Student: The target is the photolyase/cryptochrome alpha/beta domain of Arabidopsis cryptochrome-1: GCSIVWFRRDLRVEDNPALAAAVRAGPVIALFVWAPEEEGHYHPGRVSRWWLKNSLAQLDSSLRSLGTCLITKRSTDSVASLLDVVKSTGASQIFFNHLYDPLSLVRDHRAKDVLTAQGIAVRSFNADLL

The starting antibody Fv is: VH: QVQLQESGPGLVKPSETLSLTCTVSGFIDPNDQFHWVRQAPGKGLEWLGVIDLEGDAHYNTPFTSRLTISVDTSKNQFSLKLSSVTAADTAVYYCARQRLFAIDHWGQGTLVTVSS VL: EIVLTQSPDFQSVTPKEKVTITCRASQSILDALHWYQQKPDQSPKLLIKHADELESGIPSRFSGSGSGTDFTLTINSLEAEDAATYYCQQQYTSRSTFGQGTKLEIK

This is the structural model for those sequences.
């Protein structure tokens, strides 16, 4: 089956362990969920949003050169958005690079609990990039 | 086509351990999960727990001290052990396969009676 | 613990009637709610997964709806073979639960 790569802050195709692993496993669905309400203190401002739009556009272009594209979703609940994508695609695995801040740890823990309960393999990677 | 077959003793004495095995035939997906569910006579379905092929198990809260679920992938077998049984544990015990989202196949169930 | 409460517990119904069974969750479970049918002396059978997707081989008179906390199973134009007990089940977390069941009998 296909795999979801859940992009968060690692908006690049190079030196991306989660993406590399997902490509080896089969077809890839690249997903970015814009959920600024979940970021709390890190909520982007106008300048940060401009940077994000440009970064997502560059990422999408890079993914298209690899034969896929970036799907972007606006959400107040990233886990619900992941489930919606699984429902529509039948993806059996979700790959992402580990984040270390407290809010991301809580969100990623919930995502793992909920998604594995559905029978979806969840794999996270240590990117070692700042 | 997957088939699930429960096996084990139909009669268990109080305070002893109830042991059941579920043998799975047919195709098994690496992401399949296997559930144990029981049903006391005339009562509803009661979820007991689930295990995946890596041996990661989760249990219904009242059973966490008495229940162990395990897997032997070399035999495609999933086992249930329930310790310190009482008459309240008399039930039909089902094993069931979950593939993405929901349980889609159930075994025939096996009646276990706890009686002296 | 996520508690599922079904309504009604029991209903006596006439063939060709539309039947509605509800399931209410004690907290939001998104759409991670499944419906099962169990006929006397038989194992449960999956009818509906993730609230609204009919399982392959199940007659189209069955449908499901809902999200969050309130869910409904509908049987349009009930048939005699639909006499059974119906259960909802949540799989939102690794610790699943079942509703208490709804028994349908044919008049």
């Amino acid at each position: 089956g296909c795999s979801i790569v859940w992009f968060r802050r690692d908006l690049r195709v190079e030196d991306n362990p989660a993406l590399a692993a997902a490509v080896r496993a089969g077809p890839v669905i690249a997903l970015f969920v814009w959920a600024p309400e979940e970021e709390g203190h890190y909520h982007p401002g106008r300048v940060s949003r401009w940077w994000l739009k440009n970064s997502l556009a560059q990422l999408d272009s890079s993914l298209r050169s690899l034969g896929t594209c970036l799907i972007t979703k606006r959400s107040t609940d990233s886990v619900a958005s992941l489930l919606d994508v699984v429902k529509s695609t039948g993806a059996s695995q979700i790959f992402f690079n580990h984040l270390y801040d407290p809010l991301s740890l809580v969100r990623d823990h919930r995502a793992k609990d909920v998604l594995t309960a559905q029978g979806i393999a969840v794999r996270s990677f240590n990117a070692d990039l700042l | 086509q997957v088939q699930l077959q429960e096996s084990g003793p139909g009669l268990v004495k109080p305070s002893e351990t109830l042991s059941l095995t579920c043998t799975v035939s047919g195709f098994i997906d690496p992401n399949d999960q296997f559930h144990w569910v029981r049903q006391a006579p005339g009562k509803g379905l009661e979820w007991l727990g689930v295990i995946d092929l890596e041996g990661d198990a989760h249990y219904n809260t009242p059973f966490t001290s008495r229940l162990t679920i395990s897997v032997d992938t070399s035999k495609n077998q999933f086992s249930l052990k329930l310790s310190s049984v009482t008459a309240a544990d008399t039930a039909v015990y089902y094993c069931a396969r979950q593939r993405l989202f929901a349980i889609d196949h159930w075994g025939q169930g096996t009646l276990v009676t706890v009686s002296s | 613990e996520i508690v599922l409460t079904q309504s009604p517990d029991f209903q006596s119904v006439t063939p060709k009637e539309k039947v509605t069974i509800t399931c209410r969750a004690s907290q939001s479970i998104l759409d991670a709610l499944h419906w099962y049918q169990q006929k006397p002396d038989q194992s449960p059978k999956l009818l509906i997964k993730h609230a609204d997707e009919l399982e392959s081989g199940i007659p189209s008179r069955f449908s499901g709806s809902g999200s969050g906390t309130d869910f409904t199973l509908t049987i349009n134009s009930l048939e005699a073979e639909d006499a059974a007990t119906y259960y909802c089940q949540q799989q939102y977390t690794s610790r699943s639960t079942f509703g208490q069941g709804t028994k349908l009998e044919i008049k």

Where do they meet?

Tutor: All structures and outcomes here come from computation, not measurement. Numbering runs sequentially along each chain; antibody residues are marked heavy or light, and the rest are the target's.

The site spans helical residues from A80 to K87 and from R110 to Q118, plus nearby loops. In CDR-H3, heavy L100 and heavy F101 rest against V86, while heavy N31, heavy Q33 and heavy Q98 hydrogen-bond to the target's backbone. Light D31 and light D52 form salt bridges with K87.

Student: What does the first round's replacement, light T93L, do?

Tutor: Predicted binding is about the same, so the baseline stays. This CDR-L3 threonine only grazes A117. Leucine reaches D113 and V114, but the added contact brings no evident gain.

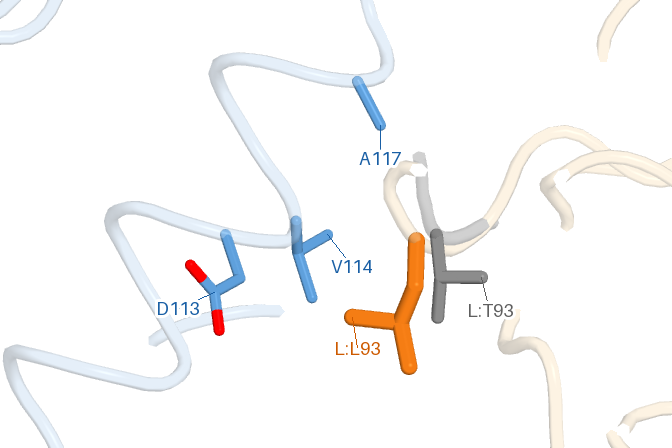
Light T93L near D113, V114 and A117, with the old side chain gray, the new one orange and target residues blue. Throughout, dashed lines are the polar contacts of just the one model drawn; the text follows the consensus of the predictions, so the two can differ.

Student: And light H50Y?

Tutor: It is predicted to weaken binding greatly. The CDR-L2 histidine lies against K87 and hydrogen-bonds to it. With tyrosine, the antibody cannot be placed reliably; perhaps the larger ring does not fit beside that lysine.

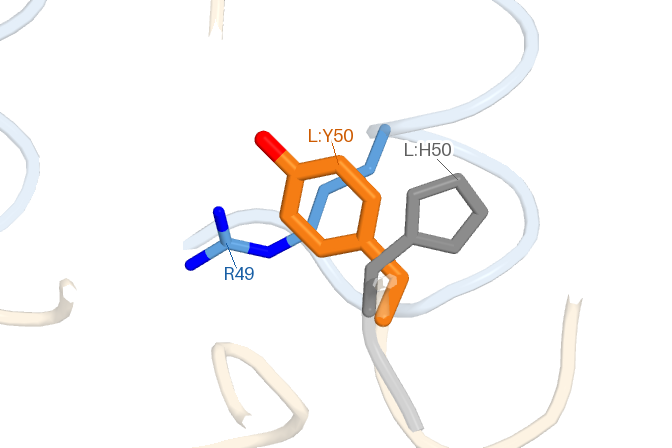
Light H50Y with target R49, the old binder overlaid on the new pose.

Student: What about heavy Q98V?

Tutor: That comes out far behind in the prediction. The glutamine hydrogen-bonds to the backbone of A117 and Q118, which valine's side chain cannot do. That loss may be why no dependable pose emerges.

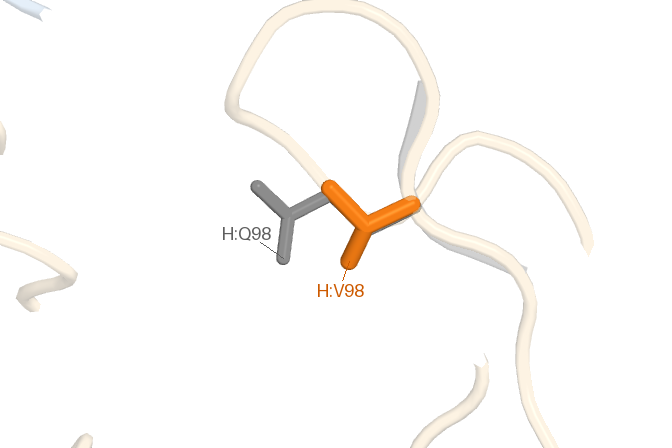
Heavy Q98V, the old binder overlaid on the new pose, with no target residue near enough to draw.

Student: How does light Q91N fare?

Tutor: It is expected to help, and joins the baseline. Both CDR-L3 residues bond to Q118 through their own backbone. Asparagine trades glutamine's hydrogen bond to the A117 backbone for another to Q118, while heavy F101 loses its packing there. The shorter amide may suit the spacing better.

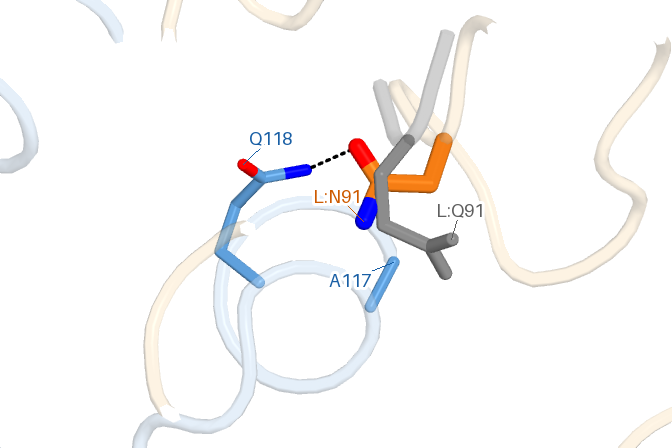
Light Q91N beside target A117 and Q118.

Student: What happens with heavy F101H/light Y92E?

Tutor: The pair is predicted to diminish binding sharply. The phenylalanine nestles against V86 and K87, while the tyrosine covers V114 and hydrogen-bonds to R110. Afterwards the pose is uncertain. Lost hydrophobic surface is a plausible cause, but neither replacement can be blamed alone.

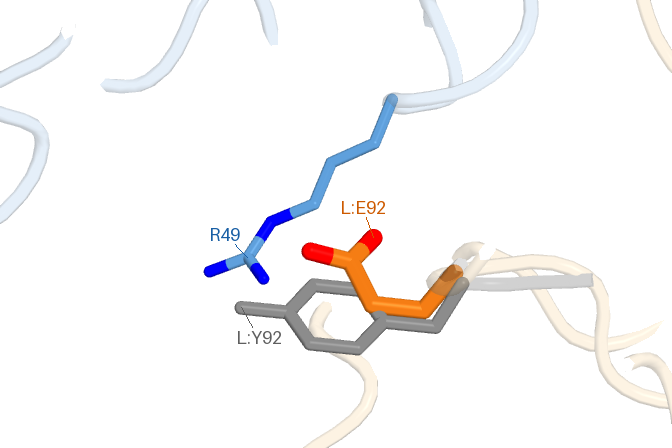
Light Y92E with target R49, the old binder superimposed on the new pose.

Student: And heavy L100F?

Tutor: It is expected to hurt. Leucine touches V86 and I120; phenylalanine keeps I120 but exchanges V86 for S92. Although heavy N31 and heavy F101 gain contacts, the branched side chain seems to fit this hydrophobic patch better than a ring.

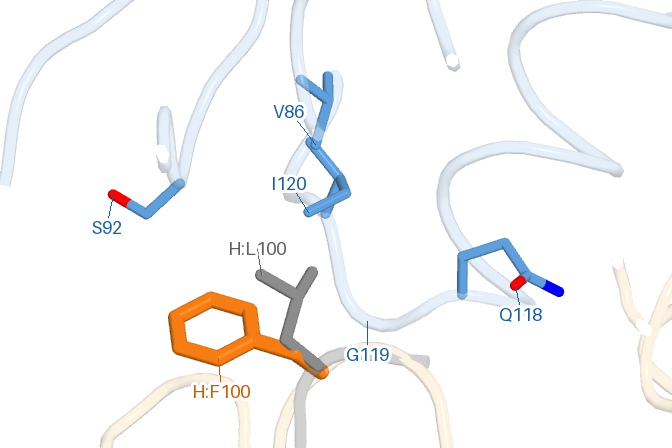
Heavy L100F among target V86, S92, Q118, G119 and I120.

Student: What of heavy Q98N/light L30D?

Tutor: This round comes out far behind in the prediction, without a trustworthy pose. The shorter amide might miss the A117 backbone that glutamine reaches, and aspartate puts a charge where the CDR-L1 leucine meets A80. Either could be responsible.

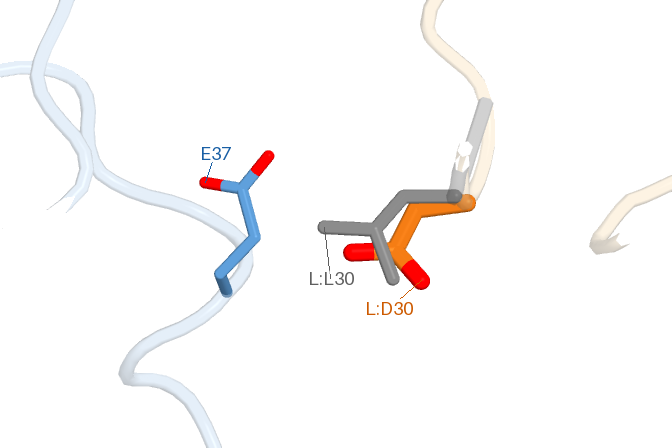
Light L30D with target E37, the old binder overlaid on the new pose.

Student: How about light N91M?

Tutor: It is predicted to weaken binding severely, and the antibody's placement becomes unclear. Asparagine bonds to Q118 through both backbone and side chain. Methionine is longer and lacks the amide, which probably suits this polar contact poorly.

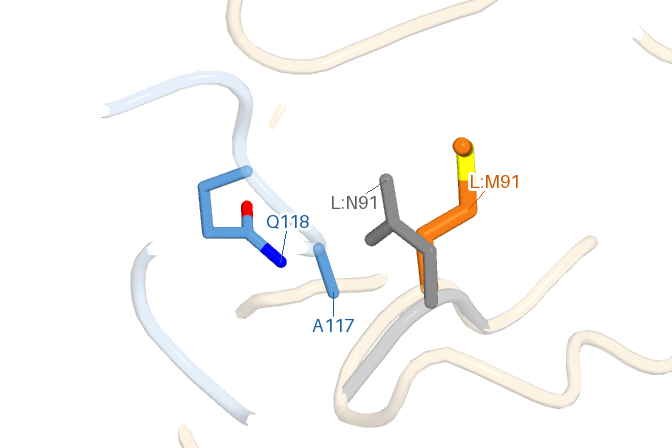
Light N91M near target A117 and Q118.

Student: What does heavy F101Y do?

Tutor: It is predicted to diminish binding. The backbone-to-backbone hydrogen bond with Q118 survives, but the ring no longer lies against V86 and K87. Other contacts form, yet heavy N31 loses S92 and heavy L100 loses I120. The added hydroxyl may be hard to accommodate against this nonpolar surface.

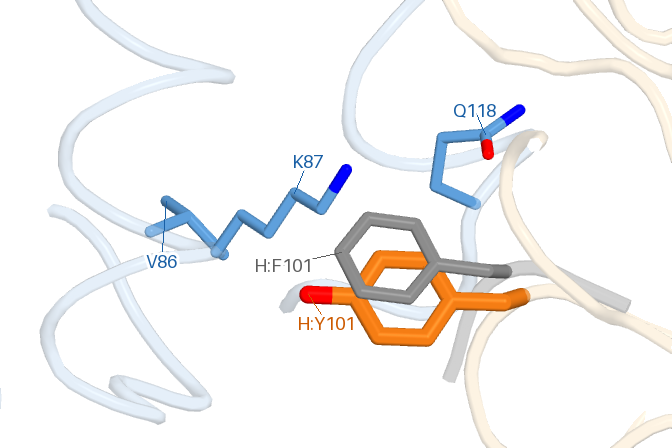
Heavy F101Y with target V86, K87 and Q118.

Student: And heavy Q33R/light T93S?

Tutor: Together they are predicted to strengthen binding, and both are carried forward. Arginine in CDR-H1 bonds to the T116 backbone as glutamine does, and serine, like threonine, only brushes D113 and A117. The contacts do not explain the gain or show which replacement supplies it.

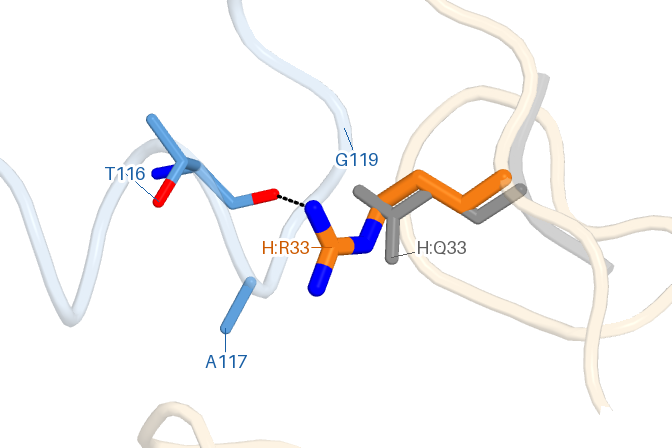
Heavy Q33R near target T116, A117 and G119.

Student: What about light H34L/light N91T?

Tutor: They are expected to hurt a great deal. Leucine loses the CDR-L1 histidine's faint contact with Q118. Threonine keeps the Q118 hydrogen bonds but drops one to the A117 backbone, which asparagine makes in this baseline. Among other shifts, heavy L100 leaves V86 and I120 for S92, and heavy N31 loses S92. The pair may alter how the whole antibody sits.

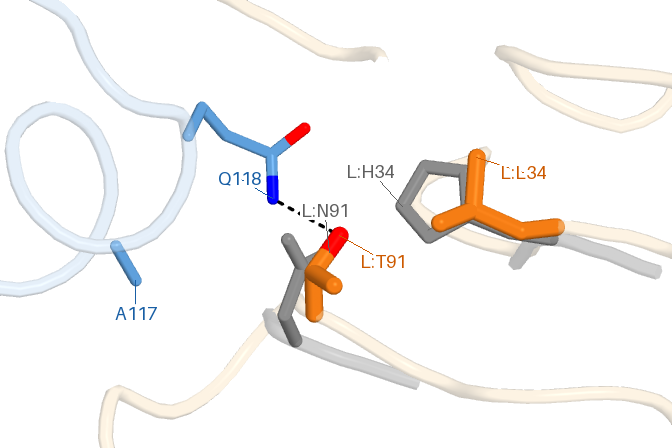
Light H34L/light N91T beside target A117 and Q118.

Student: How does heavy R33V/light Y92G fare?

Tutor: It comes out far behind in the prediction, with no reliable pose. Valine's side chain cannot supply arginine's bond to the T116 backbone, and glycine removes the side chain that meets R110 and V114. Their separate costs are unknown.

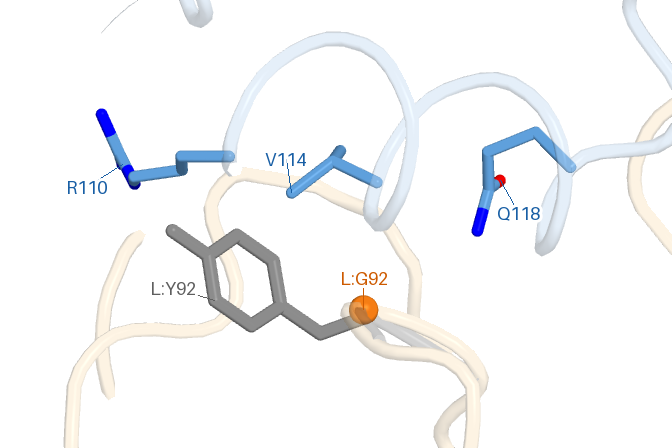
Light Y92G with target R110, V114 and Q118.

Student: And light N91Q, restoring the starting residue?

Tutor: It is predicted to weaken binding slightly. Glutamine keeps the other bonds but lacks asparagine's side-chain bond to Q118. Heavy L100 also loses V86, while gains at heavy R33 and heavy Q98 may soften the cost. Asparagine stays.

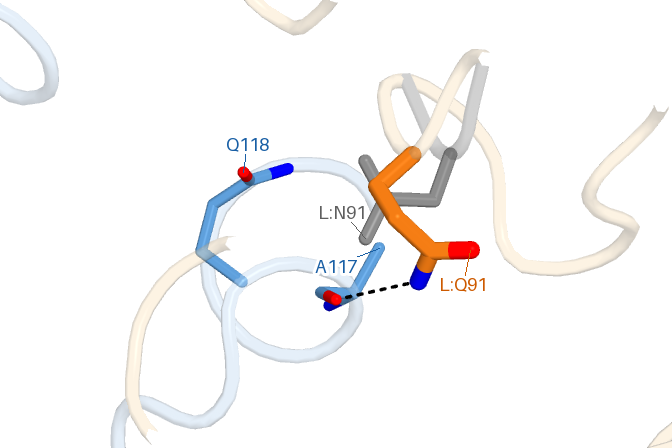
Light N91Q near target A117 and Q118.

Student: What happens with heavy N31S?

Tutor: It is expected to hurt. This CDR-H1 position switches its hydrogen bond from the S92 backbone to that of G119, and heavy R33 gains packing against A117. Serine may be too short to reach S92, with the new contacts failing to compensate.

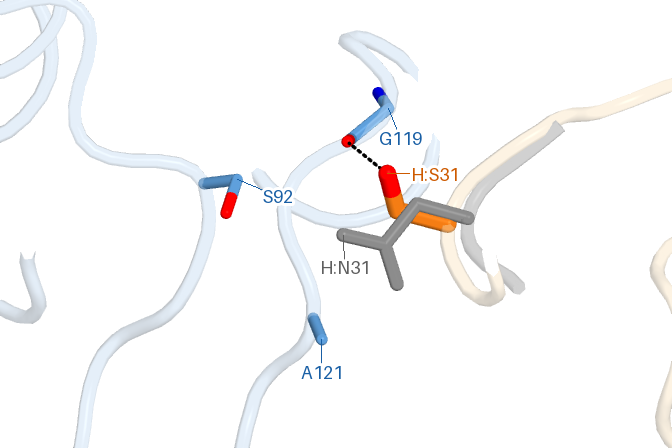
Heavy N31S among target S92, G119 and A121.

Student: What about light A32L?

Tutor: It is predicted to boost binding, and enters the baseline. The CDR-L1 alanine scarcely reaches Q118, whereas leucine lies against both L83 and Q118, plausibly filling spare room between the helices. Heavy R33 also gains packing against A117, and heavy Q98 a bond to the Q118 backbone.

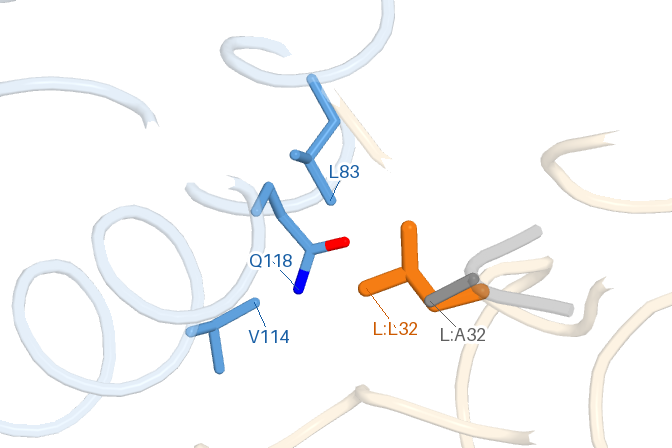
Light A32L with target L83, V114 and Q118.

Student: Which design is best overall?

Tutor: The one carrying heavy Q33R/light A32L/light Q91N/light T93S. It comes out far ahead of the start in the prediction, with a confidently modelled interface: VH: QVQLQESGPGLVKPSETLSLTCTVSGFIDPNDRFHWVRQAPGKGLEWLGVIDLEGDAHYNTPFTSRLTISVDTSKNQFSLKLSSVTAADTAVYYCARQRLFAIDHWGQGTLVTVSS VL: EIVLTQSPDFQSVTPKEKVTITCRASQSILDLLHWYQQKPDQSPKLLIKHADELESGIPSRFSGSGSGTDFTLTINSLEAEDAATYYCQQNYSSRSTFGQGTKLEIK

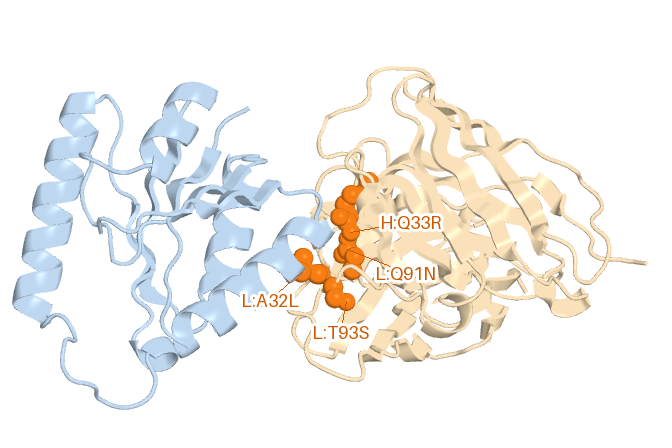
The whole final complex, target pale blue and binder pale orange, with side chains that differ from the start as orange spheres.

Student: So what does this target want from a binder?

Tutor: The predictions favor closely fitted hydrophobic side chains: heavy L100 on V86 and I120, heavy F101 on V86 and K87, and light L32 on L83 and Q118. Around them they favor amides, with heavy N31 and heavy Q98 reaching exposed backbone and the short light N91 beside Q118, though only its backbone bond persists in the final model. Light H50 suits K87. Heavy R33 with light S93 is favored as a pair, and support for the aromatic light Y92 on R110 and V114 also comes only from paired replacements.

They disfavor a ring in place of heavy L100, tyrosine in place of heavy F101 or light H50, serine in place of heavy N31, and nonpolar substitutes for heavy Q98 or light N91.